# A Binder for a YybH Family Protein, One Variant at a Time

Start with a single phenylalanine. It sits on a strand of the target, its ring open to a partner, with a glutamate two residues before it in sequence. Greasy surface and negative charge, side by side: that was the kind of site this small helical binder had to satisfy.

The target was a YybH family protein from *Endozoicomonas*, and the sequence shown may be one domain of it. Every structure and every binding outcome in this talk was computed; none was measured.

Target sequence: MMLINEIFPAVESASRAWRMAFNSGDLIGFSAFYEKNAVLHISPFGSYSGVDEIKAFWQSLIDQDLKVLEYFGIQMTRVAGDQIILRGSWTMNKASGLIHKELWALQDNGYVLMREAELEAVV

Starting binder: MEEIYPFSDDTKEELLKKIKKYKKAFIKLVEKYLKKAKKDPSFAEKLIILKENYIQDLKQLERKLNQ

Modelled complex:
């Protein structure tokens, strides 16, 4: 079990790995970042429930030549002993916006998984 | 209990490059939100969020540069 004081580095690493996977253009392992019932809300596109819908949404952006995803201004807040909200701003080549929330939760096996995300895009 | 994303592995040169890159990204994003705010005033409130994100990023980068 991960020590509670180490959850911030674990979330930073998982969020970074998520961005690397998106930027590689290969989402084969994308399910490993998410809780089974994870939800993505991203204005103005909509809401996506479950890993398959979330993966399909991100794949659709890759198919439209969106790439070079970077975060800046990252802030992480512990909201419970086992949960972190990541906030910040993001950029890609053709879009940018806000990360209102990436909610990461520590699992019994010691990994952190994304439970919910609330993002905003401005094109 | 907020924690800014650390750049602990970066060299001084890499940190300075990130500061410049993030300032440019911040200015561009502010411009997009100001344009949106002309038609939808709720975007003006989101500029506060953008500023807070940028200021926290800078505070972390400055701490690393002074180590």
């Amino acid at each position: 079990m991960m020590l509670i004081n180490e959850i911030f580095p674990a979330v930073e690493s998982a969020s970074r790995a998520w961005r690397m996977a998106f930027n590689s253009g290969d989402l084969i392992g994308f399910s490993a970042f998410y809780e089974k019932n994870a939800v993505l809300h991203i204005s103005p596109f909509g809401s996506y429930s479950g890993v398959d819908e979330i993966k399909a949404f991100w794949q659709s952006l890759i198919d439209q030549d969106l790439k070079v995803l970077e975060y800046f201004g990252i802030q992480m807040t512990r909201v419970a002993g086992d949960q972190i909200i990541l906030r910040g701003s993001w950029t890609m080549n053709k879009a940018s916006g806000l990360i209102h929330k990436e909610l990461w939760a520590l699992q019994d096996n010691g990994y952190v998984l994304m439970r919910e995300a609330e993002l905003e895009a401005v094109v | 209990m907020e924690e800014i994303y650390p750049f602990s592995d970066d060299t001084k040169e890499e940190l300075l490059k990130k500061i410049k890159k993030y300032k440019k990204a911040f200015i561009k994003l502010v411009e997009k939100y100001l344009k949106k705010a002309k038609k939808d005033p709720s975007f003006a409130e989101k500029l506060i969020i953008l500023k807070e994100n940028y200021i926290q990023d800078l505070k972390q980068l400055e701490r690393k540069l002074n180590q």

The phenylalanine is the target's Phe72, and its neighbor is Glu70. In the starting model, the binder's first helix laid Tyr22, Ala25 and Leu29 against Phe72, while Lys21 paired with Glu70. Further along that helix, Tyr33 met the target's Leu98, Glu120 and Val122. The second helix brought Lys46 to Glu120, Ile49 and Leu50 to Leu98, and Asn53 to Gln75, Gly88 and Ser89. Before the helices came a loop, with Tyr5 reaching the target's Glu12 and Arg16.

Each variant below was compared with the running best, meaning the best design up to that point.

## 1. E2I + P6E

Both substitutions sat in the binder's N-terminal loop. The variant was a far poorer predicted binder, so the starting design remained the running best. Glu2 had lain only lightly against the target's Met76 and Thr77, and Pro6 had held no lasting contact. With Ile2 and Glu6 in place, the model gave no reliable placement of the binder. Those modest earlier contacts do not explain so large a drop, and the pair cannot be separated here.

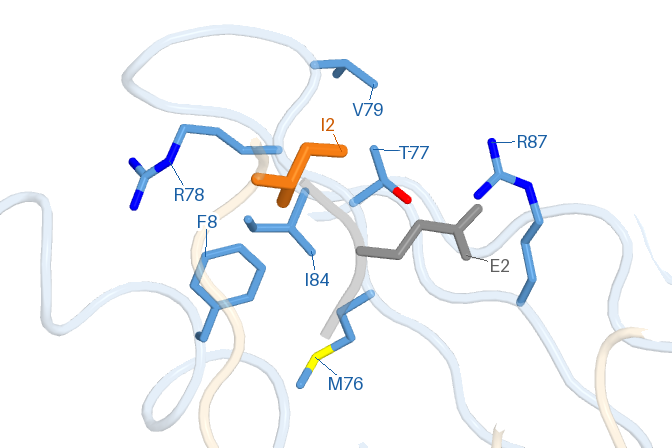
The E2I substitution, old side chain in gray and new one in orange, near the target's Phe8, Met76, Thr77 and Arg87 in blue, with the variant laid onto the earlier design's pose. These views use one predicted model apiece and draw its polar contacts as dashes; the text follows the consensus of the predictions, so the two can differ.

## 2. E3I

This was a single substitution, one position further along the loop. Predicted affinity was lower, and the starting design stayed in place. Glu3 had grazed the target's Gln75 and Met76; for Ile3 there was no trustworthy pose from which to read contacts. One possible reason is that a charged side chain suited this partly polar, exposed edge better than a greasy one.

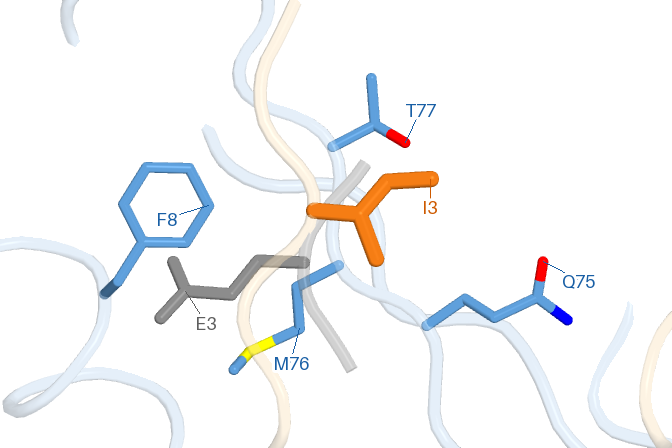
The E3I substitution near the target's Phe8, Gln75, Met76 and Thr77.

## 3. E2Y + K46L

Here a loop residue changed together with one on the second helix. The pair was expected to reduce affinity greatly, and it was not carried forward. Glu2 had made only light contact with Met76 and Thr77. Lys46 had done more, forming a salt bridge with the target's Glu120. Leucine carries no charge and could not have kept that pairing, which is a likely part of the loss. The variant's own pose was too uncertain to show more, and Tyr2 may have contributed.

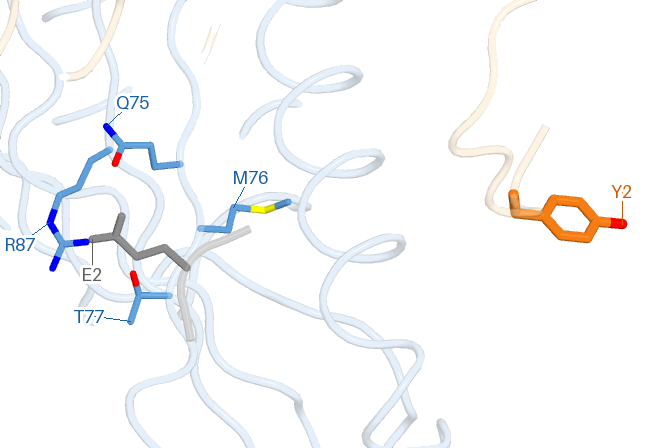
The E2Y substitution near the target's Gln75, Met76, Thr77 and Arg87, with the variant laid onto the earlier design's pose.

## 4. K21R + D57S

One substitution fell on each helix: Lys21 faced the target's Glu70, and Asp57 lay by Gly73. The variant was a better predicted binder and became the running best. Arg21 kept the salt bridge to Glu70. Ser57 still touched Gly73 but gave up the hydrogen bond that Asp57 had made to its backbone. So the listed contacts show a loss and no clear gain. Arginine can spread its charge over a broader group, which may have helped, but the two substitutions were never tested apart.

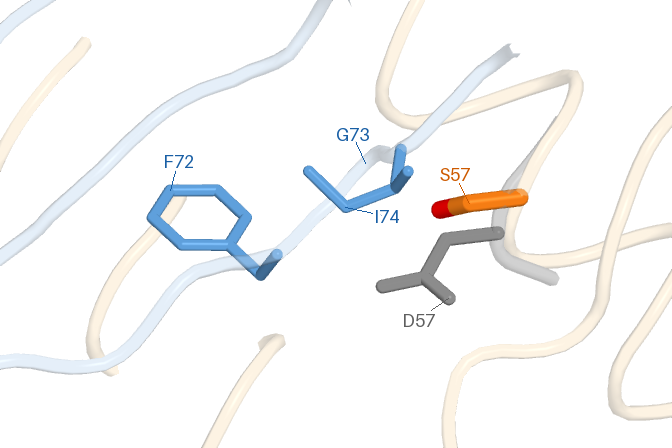
The D57S substitution near the target's Phe72, Gly73 and Ile74.

## 5. N53A

Asn53 sat on the second helix, and in the running best its side chain hydrogen-bonded to the target's Gln75. Replacing it with alanine gave a far lower predicted affinity, and the running best was unchanged. Ala53 rested against Gly88 but had no polar group with which to replace the lost bond. That is the simplest reading of a clean, single substitution. Contacts shifted elsewhere too: Ala25 left Phe72, and Lys32 lost its hydrogen bond to Ser96.

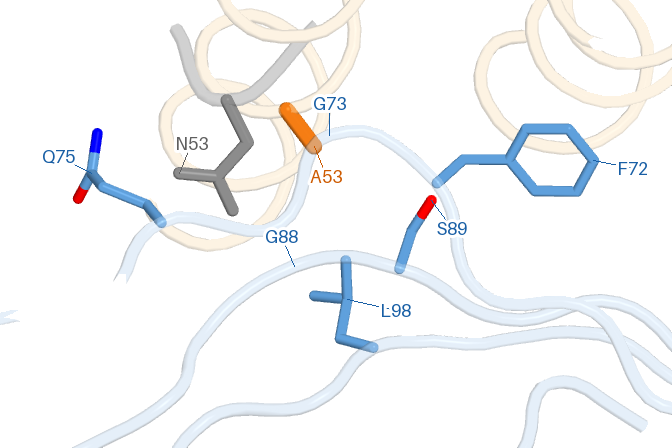
The N53A substitution near the target's Phe72, Gln75, Gly88, Ser89 and Leu98.

## 6. M1Q + F26L

The first residue of the loop changed along with Phe26 on the first helix. Predicted affinity was lower, and neither substitution was kept. Met1 had rested on the target's Thr77, where Gln1 made only slight contact. Phe26 had brushed Phe72; Leu26 held nothing steadily. Less nonpolar contact may be the reason. Against that, the binder's Asp9 gained a salt bridge with the target's Arg16, and Asn53 reached the backbone of Gly88, so the contacts did not all point one way.

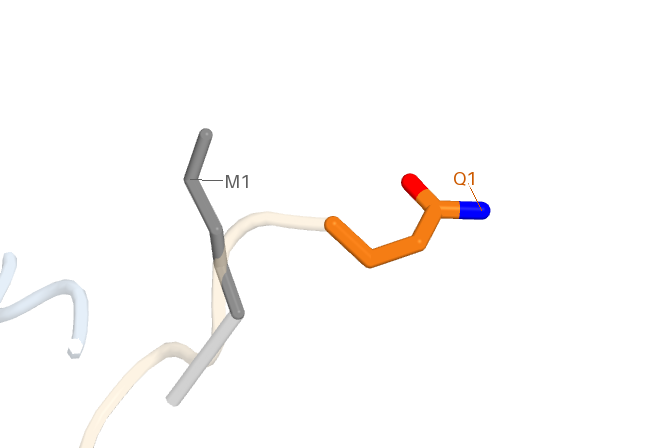
The M1Q substitution, with the old binder laid onto the new pose and no target residue close enough to be drawn.

## 7. L29M

Leu29 lay mid-helix, against the target's Phe72, Ser96 and Gly97. Methionine there was expected to enhance affinity, and the variant became the running best. Met29 kept Ser96 and Gly97 and exchanged Phe72 for Val122. Its longer, more flexible side chain may have suited this shallow nonpolar patch. Asn53 also gained hydrogen bonds to Ser89 and to the backbone of Gly88, while Ala25 lost Phe72 and Lys32 lost its bond to Ser96. The substitution stood alone, so the gain belongs to it, whatever the route.

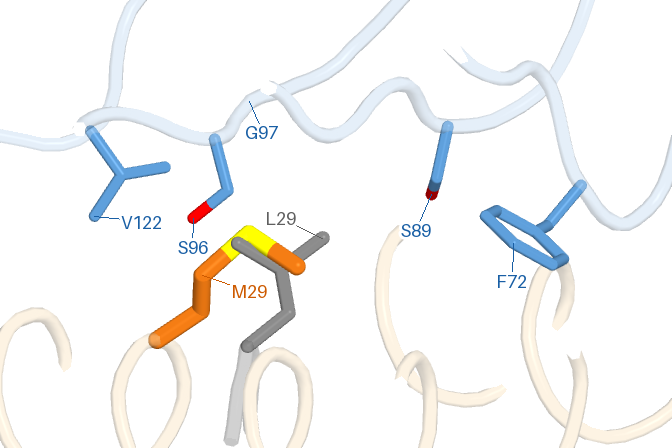
The L29M substitution near the target's Phe72, Ser89, Ser96, Gly97 and Val122.

## 8. I19A + R21K

Both substitutions were on the first helix, and the second returned position 21 to its original lysine. The variant was a poorer predicted binder, and Arg21 stayed. Lys21 still formed the salt bridge with the target's Glu70, so that pairing alone does not account for the result. Ala19 lost the light touch Ile19 had made on Phe72, as its smaller side chain would suggest. The binder's Lys18 also ended up near Arg16 of the target, two positive charges close together.

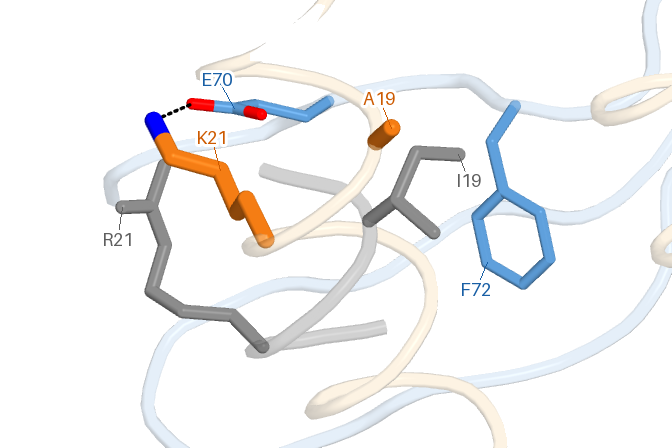
The R21K and I19A substitutions near the target's Glu70 and Phe72.

## 9. R21Y + K36V

Position 21 changed again, this time with Lys36, near the far end of the first helix. Predicted affinity was lower, and the running best held. Tyr21 hydrogen-bonded to Glu70 and lay against Phe72, but it carried no positive charge to pair with the glutamate. Val36 lost the hydrogen bond Lys36 had made to the backbone of the target's Val123. Losing two polar anchors is a plausible reason, though the shares are unknown.

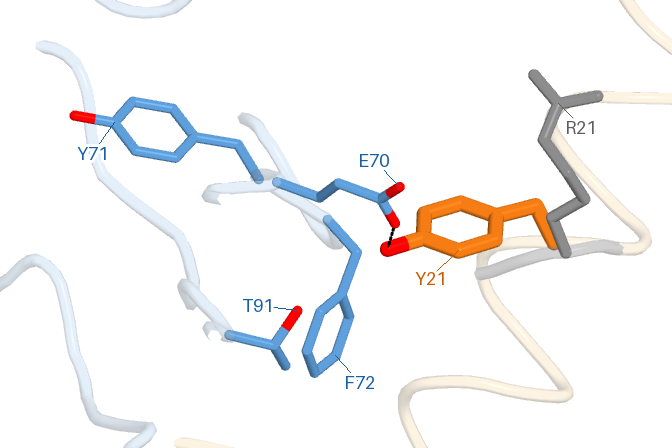
The R21Y substitution near the target's Glu70, Tyr71, Phe72 and Thr91, with the old binder laid onto the new pose.

## 10. E3H + K18W

Glu3 in the loop and Lys18 early in the first helix changed together. The variant was a far poorer predicted binder and was set aside. Lys18 had lain along the target's Glu70 and Phe72, while Glu3 had only skimmed Met76 and Thr77. The new model was too unsure to show where Trp18 or His3 would go. Tryptophan is bulky and uncharged, so it may have fitted poorly beside Glu70, but this pair could not prove it.

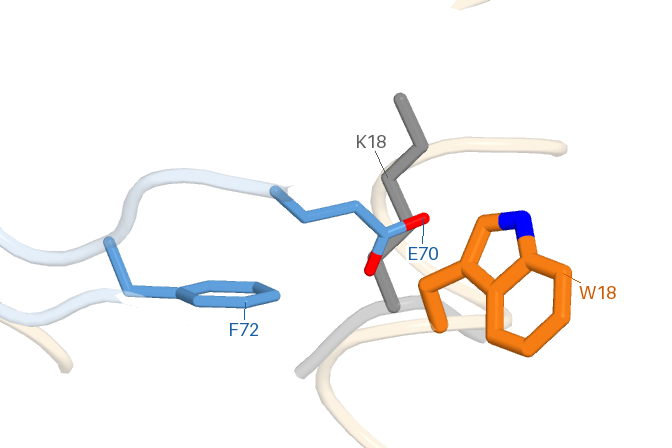
The K18W substitution near the target's Glu70 and Phe72, with the variant laid onto the earlier design's pose.

## 11. M1E + F43N

Now came the first loop residue with Phe43, at the start of the second helix. Predicted affinity was far lower, and the running best remained. Met1 had made slight contact with the target's Thr77 and Arg78, and Phe43 had made slight contact with Glu120. No dependable pose emerged for Glu1 or Asn43. Both substitutions replaced a nonpolar side chain with a polar one, yet contacts this light do not explain so large a loss.

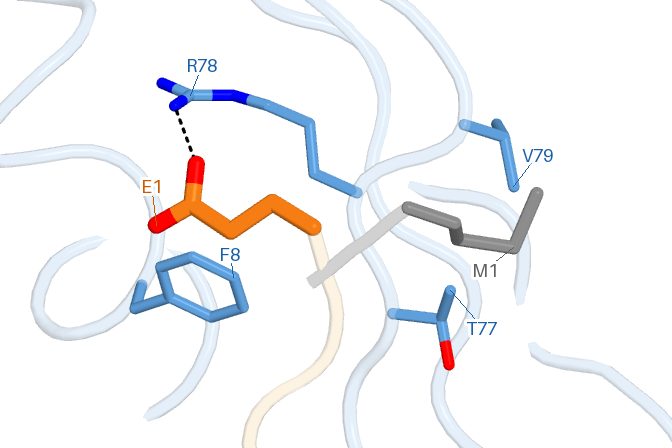
The M1E substitution near the target's Phe8, Thr77, Arg78 and Val79.

## 12. P6E

This substitution at Pro6 had appeared earlier with a partner; here it stood alone. It was expected to reduce affinity, and proline stayed. Pro6 had made no lasting contact, but Glu6 came close to the target's Glu12. Two negative charges near each other would tend to repel, a reasonable explanation for the loss. Asn53 also lost its bonds to Gln75 and to the backbone of Gly88, even as Arg21 gained contact with Phe72.

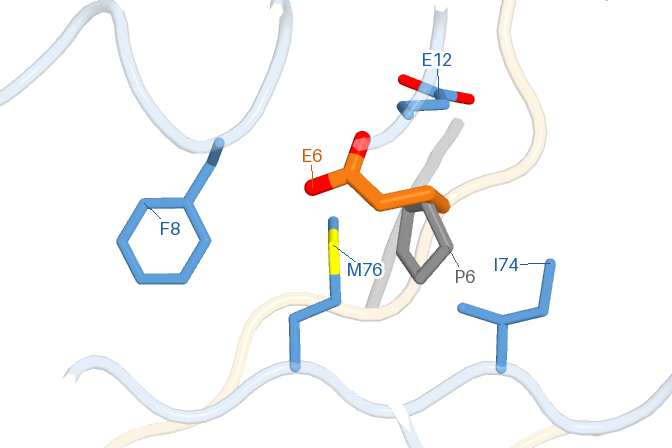
The P6E substitution near the target's Phe8, Glu12, Ile74 and Met76.

## 13. Y5K + Y22E

Two tyrosines changed, one in the loop and one on the first helix. The variant was a poorer predicted binder and went no further. Position 5 held no steady contact before or after. Tyr22 had covered the target's Phe72 and hydrogen-bonded to Ser89; Glu22 still touched Phe72 and bonded to the backbone of Gly73. Trading an aromatic ring for a charged group beside Phe72 probably cost something. The whole binder also shifted, and Tyr33 lost Leu98 and Glu120.

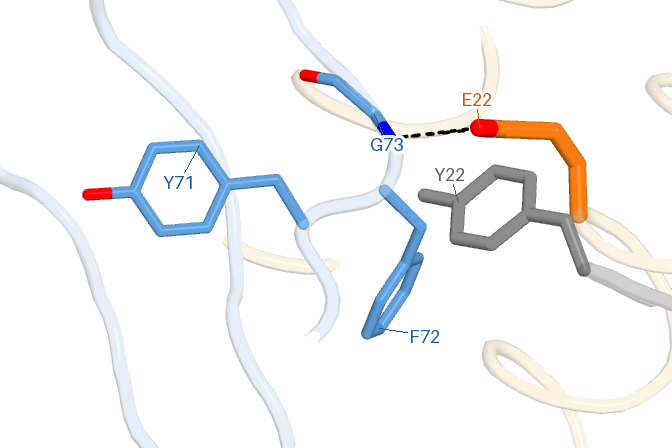
The Y22E substitution near the target's Tyr71, Phe72 and Gly73, with the old binder laid onto the new pose.

## 14. K18Y

Lys18 changed by itself this time, still facing the target's Glu70 and Phe72. Predicted affinity was far lower, so lysine was retained. Once more no reliable pose was found, and the new contacts of Tyr18 cannot be described. Lysine offers a positive charge near Glu70 that tyrosine lacks, which may be why the exchange was costly.

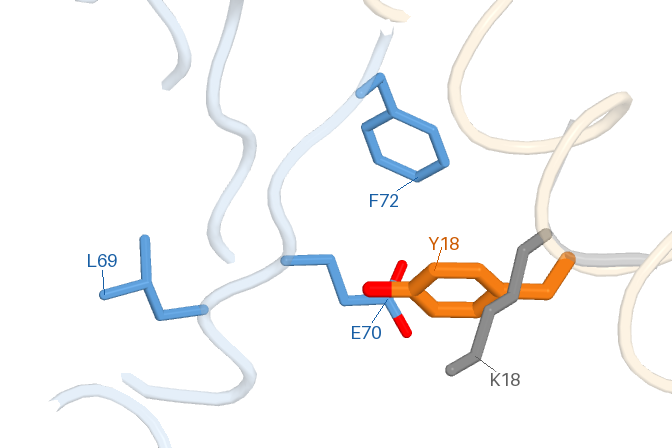
The K18Y substitution near the target's Leu69, Glu70 and Phe72, with the variant laid onto the earlier design's pose.

## 15. P6V + F43L

Both positions had been visited before, now with nonpolar replacements. The pair was expected to reduce affinity greatly, and the running best survived. Pro6 had no steady contact to lose, and Phe43 had only a faint one with the target's Glu120. The model could not place the variant with confidence. The contacts leave this result unexplained; one possibility is that proline's rigidity helped the loop keep its shape.

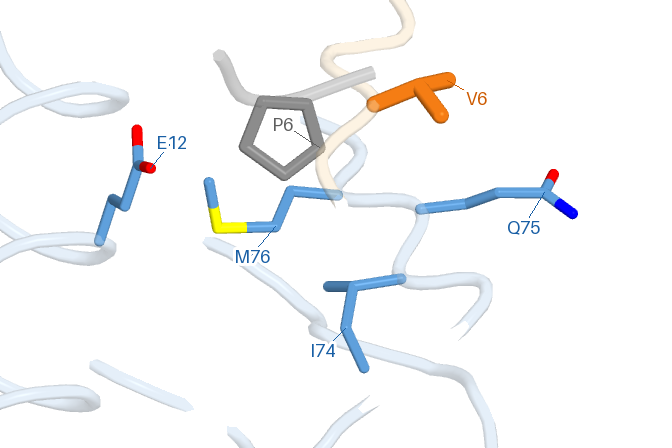
The P6V substitution near the target's Glu12, Ile74, Gln75 and Met76.

## 16. E3Q + L50M

Glu3 in the loop changed with Leu50, which faced the target's Leu98 from the second helix. This was a far poorer predicted binder, and it was dropped. Met50 still lay against Leu98, and Gln3 made light contact with Phe8 and Met76. Ala25 even regained Phe72. Gln3 had lost the negative charge of Glu3, but little in these contacts accounts for the size of the fall.

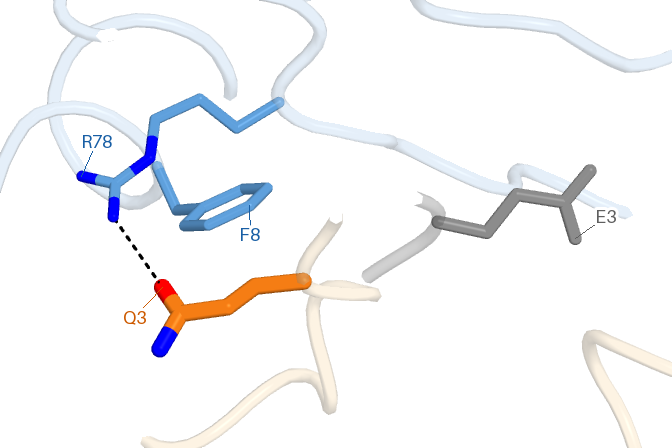
The E3Q substitution near the target's Phe8 and Arg78, with the old binder laid onto the new pose.

## 17. I4V + L50A

A loop residue and Leu50 were both trimmed to smaller side chains. Predicted affinity was higher, and the variant became the running best. Ile4 had made slight contact with the target's Ile74 and Met76; Val4 settled against Phe8, Glu12 and Met76. Ala50 barely met Leu98, but Met29 now reached that leucine and Ala25 returned to Phe72. Smaller side chains may have let the surfaces fit more closely. Asn53 lost its bond to Gln75, and the two substitutions cannot be credited separately.

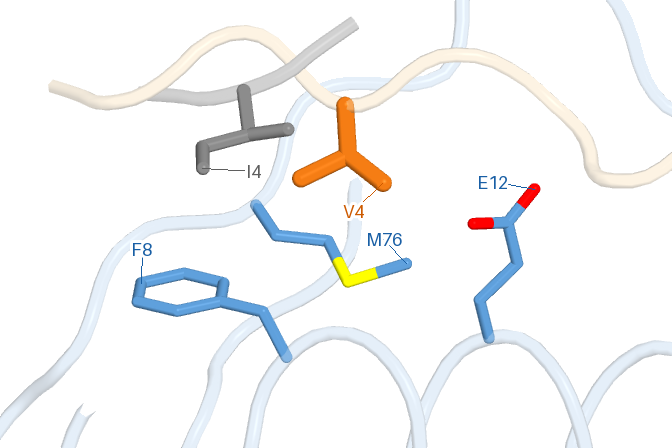
The I4V substitution near the target's Phe8, Glu12 and Met76, with the old binder laid onto the new pose.

## 18. Y22A + K32M

Both substitutions were on the first helix, at Tyr22 over the target's Phe72 and at Lys32 beside Val122. Predicted affinity was lower, and neither was adopted. Met32 gained contact with Ala95 and Val123 while keeping Val122. Ala22, however, scarcely reached Phe72 and lost Glu70. Removing a large aromatic ring from beside Phe72 is a likely cost. The pose shifted too, and Val4 gave up Phe8 and Met76.

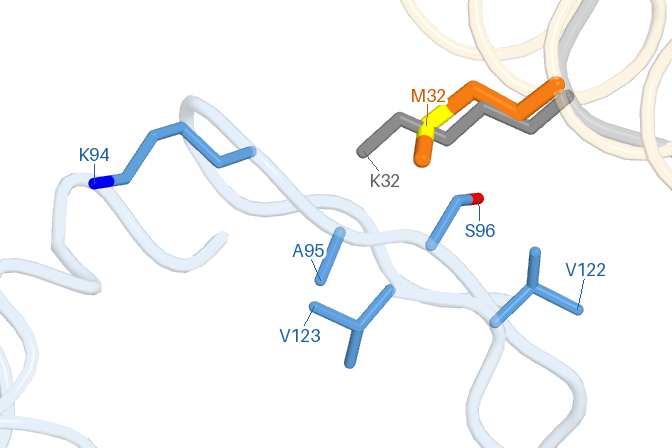
The K32M substitution near the target's Lys94, Ala95, Ser96, Val122 and Val123, with the old binder laid onto the new pose.

## 19. N53L + Y54H

Neighboring residues on the second helix changed together. The result was a far poorer predicted binder, and the running best stood. Asn53 had hydrogen-bonded to the target's Ser89 and to the backbone of Gly88; leucine's side chain can do neither. Tyr54 had only grazed Phe72. No sound pose was available for the variant, so the loss of polar bonding at position 53 is an inference, with some share possibly due to His54.

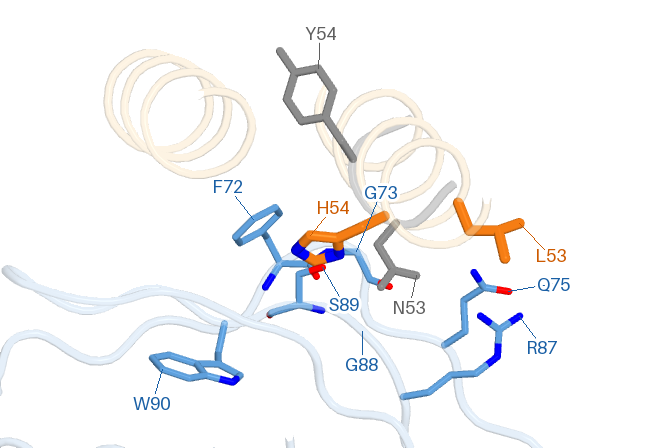
The N53L and Y54H substitutions near the target's Phe72, Gln75, Gly88 and Ser89, with the variant laid onto the earlier design's pose.

## What this target wants from a binder

The best design overall was the one carrying K21R, D57S, L29M, I4V and L50A, and it was a far better predicted binder than the start.

Final binder: MEEVYPFSDDTKEELLKKIKRYKKAFIKMVEKYLKKAKKDPSFAEKLIIAKENYIQSLKQLERKLNQ

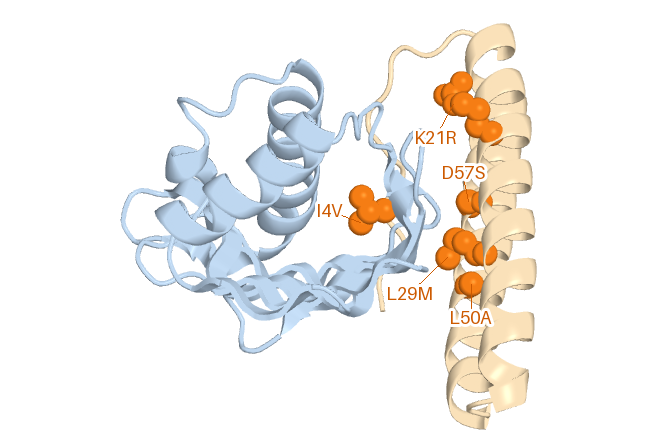
The whole final complex, target in pale blue and binder in pale orange, with the side chains that differ from the start shown as orange spheres.

Around the target's Phe72 and Glu70, the predictions favor a tyrosine at binder position 22 and positive charge at 18 and 21. Both replacements of Tyr22 lowered predicted affinity, though each had company. Tyrosine alone at 18 was very costly. At 21, arginine appeared in the best design, but its edge over lysine was never isolated.

Position 53 has the clearest polar role: asparagine can bond with Ser89 and the Gly88 backbone, and alanine alone was sharply worse. Over Ser96, Gly97, Leu98 and Val122, methionine at 29 is favored on its own evidence. Small residues at 4 and 50 won together, so their lesson is shared. Lys46 facing Glu120 is worth keeping, although its loss was tested only in a pair.

In the loop, the predictions favor keeping Pro6 and Glu3. Avoid negative charge at 6, near Glu12, and isoleucine at 3. Be wary, too, of judging a position by its contacts alone: several residues that hardly touched the target were still expensive to change.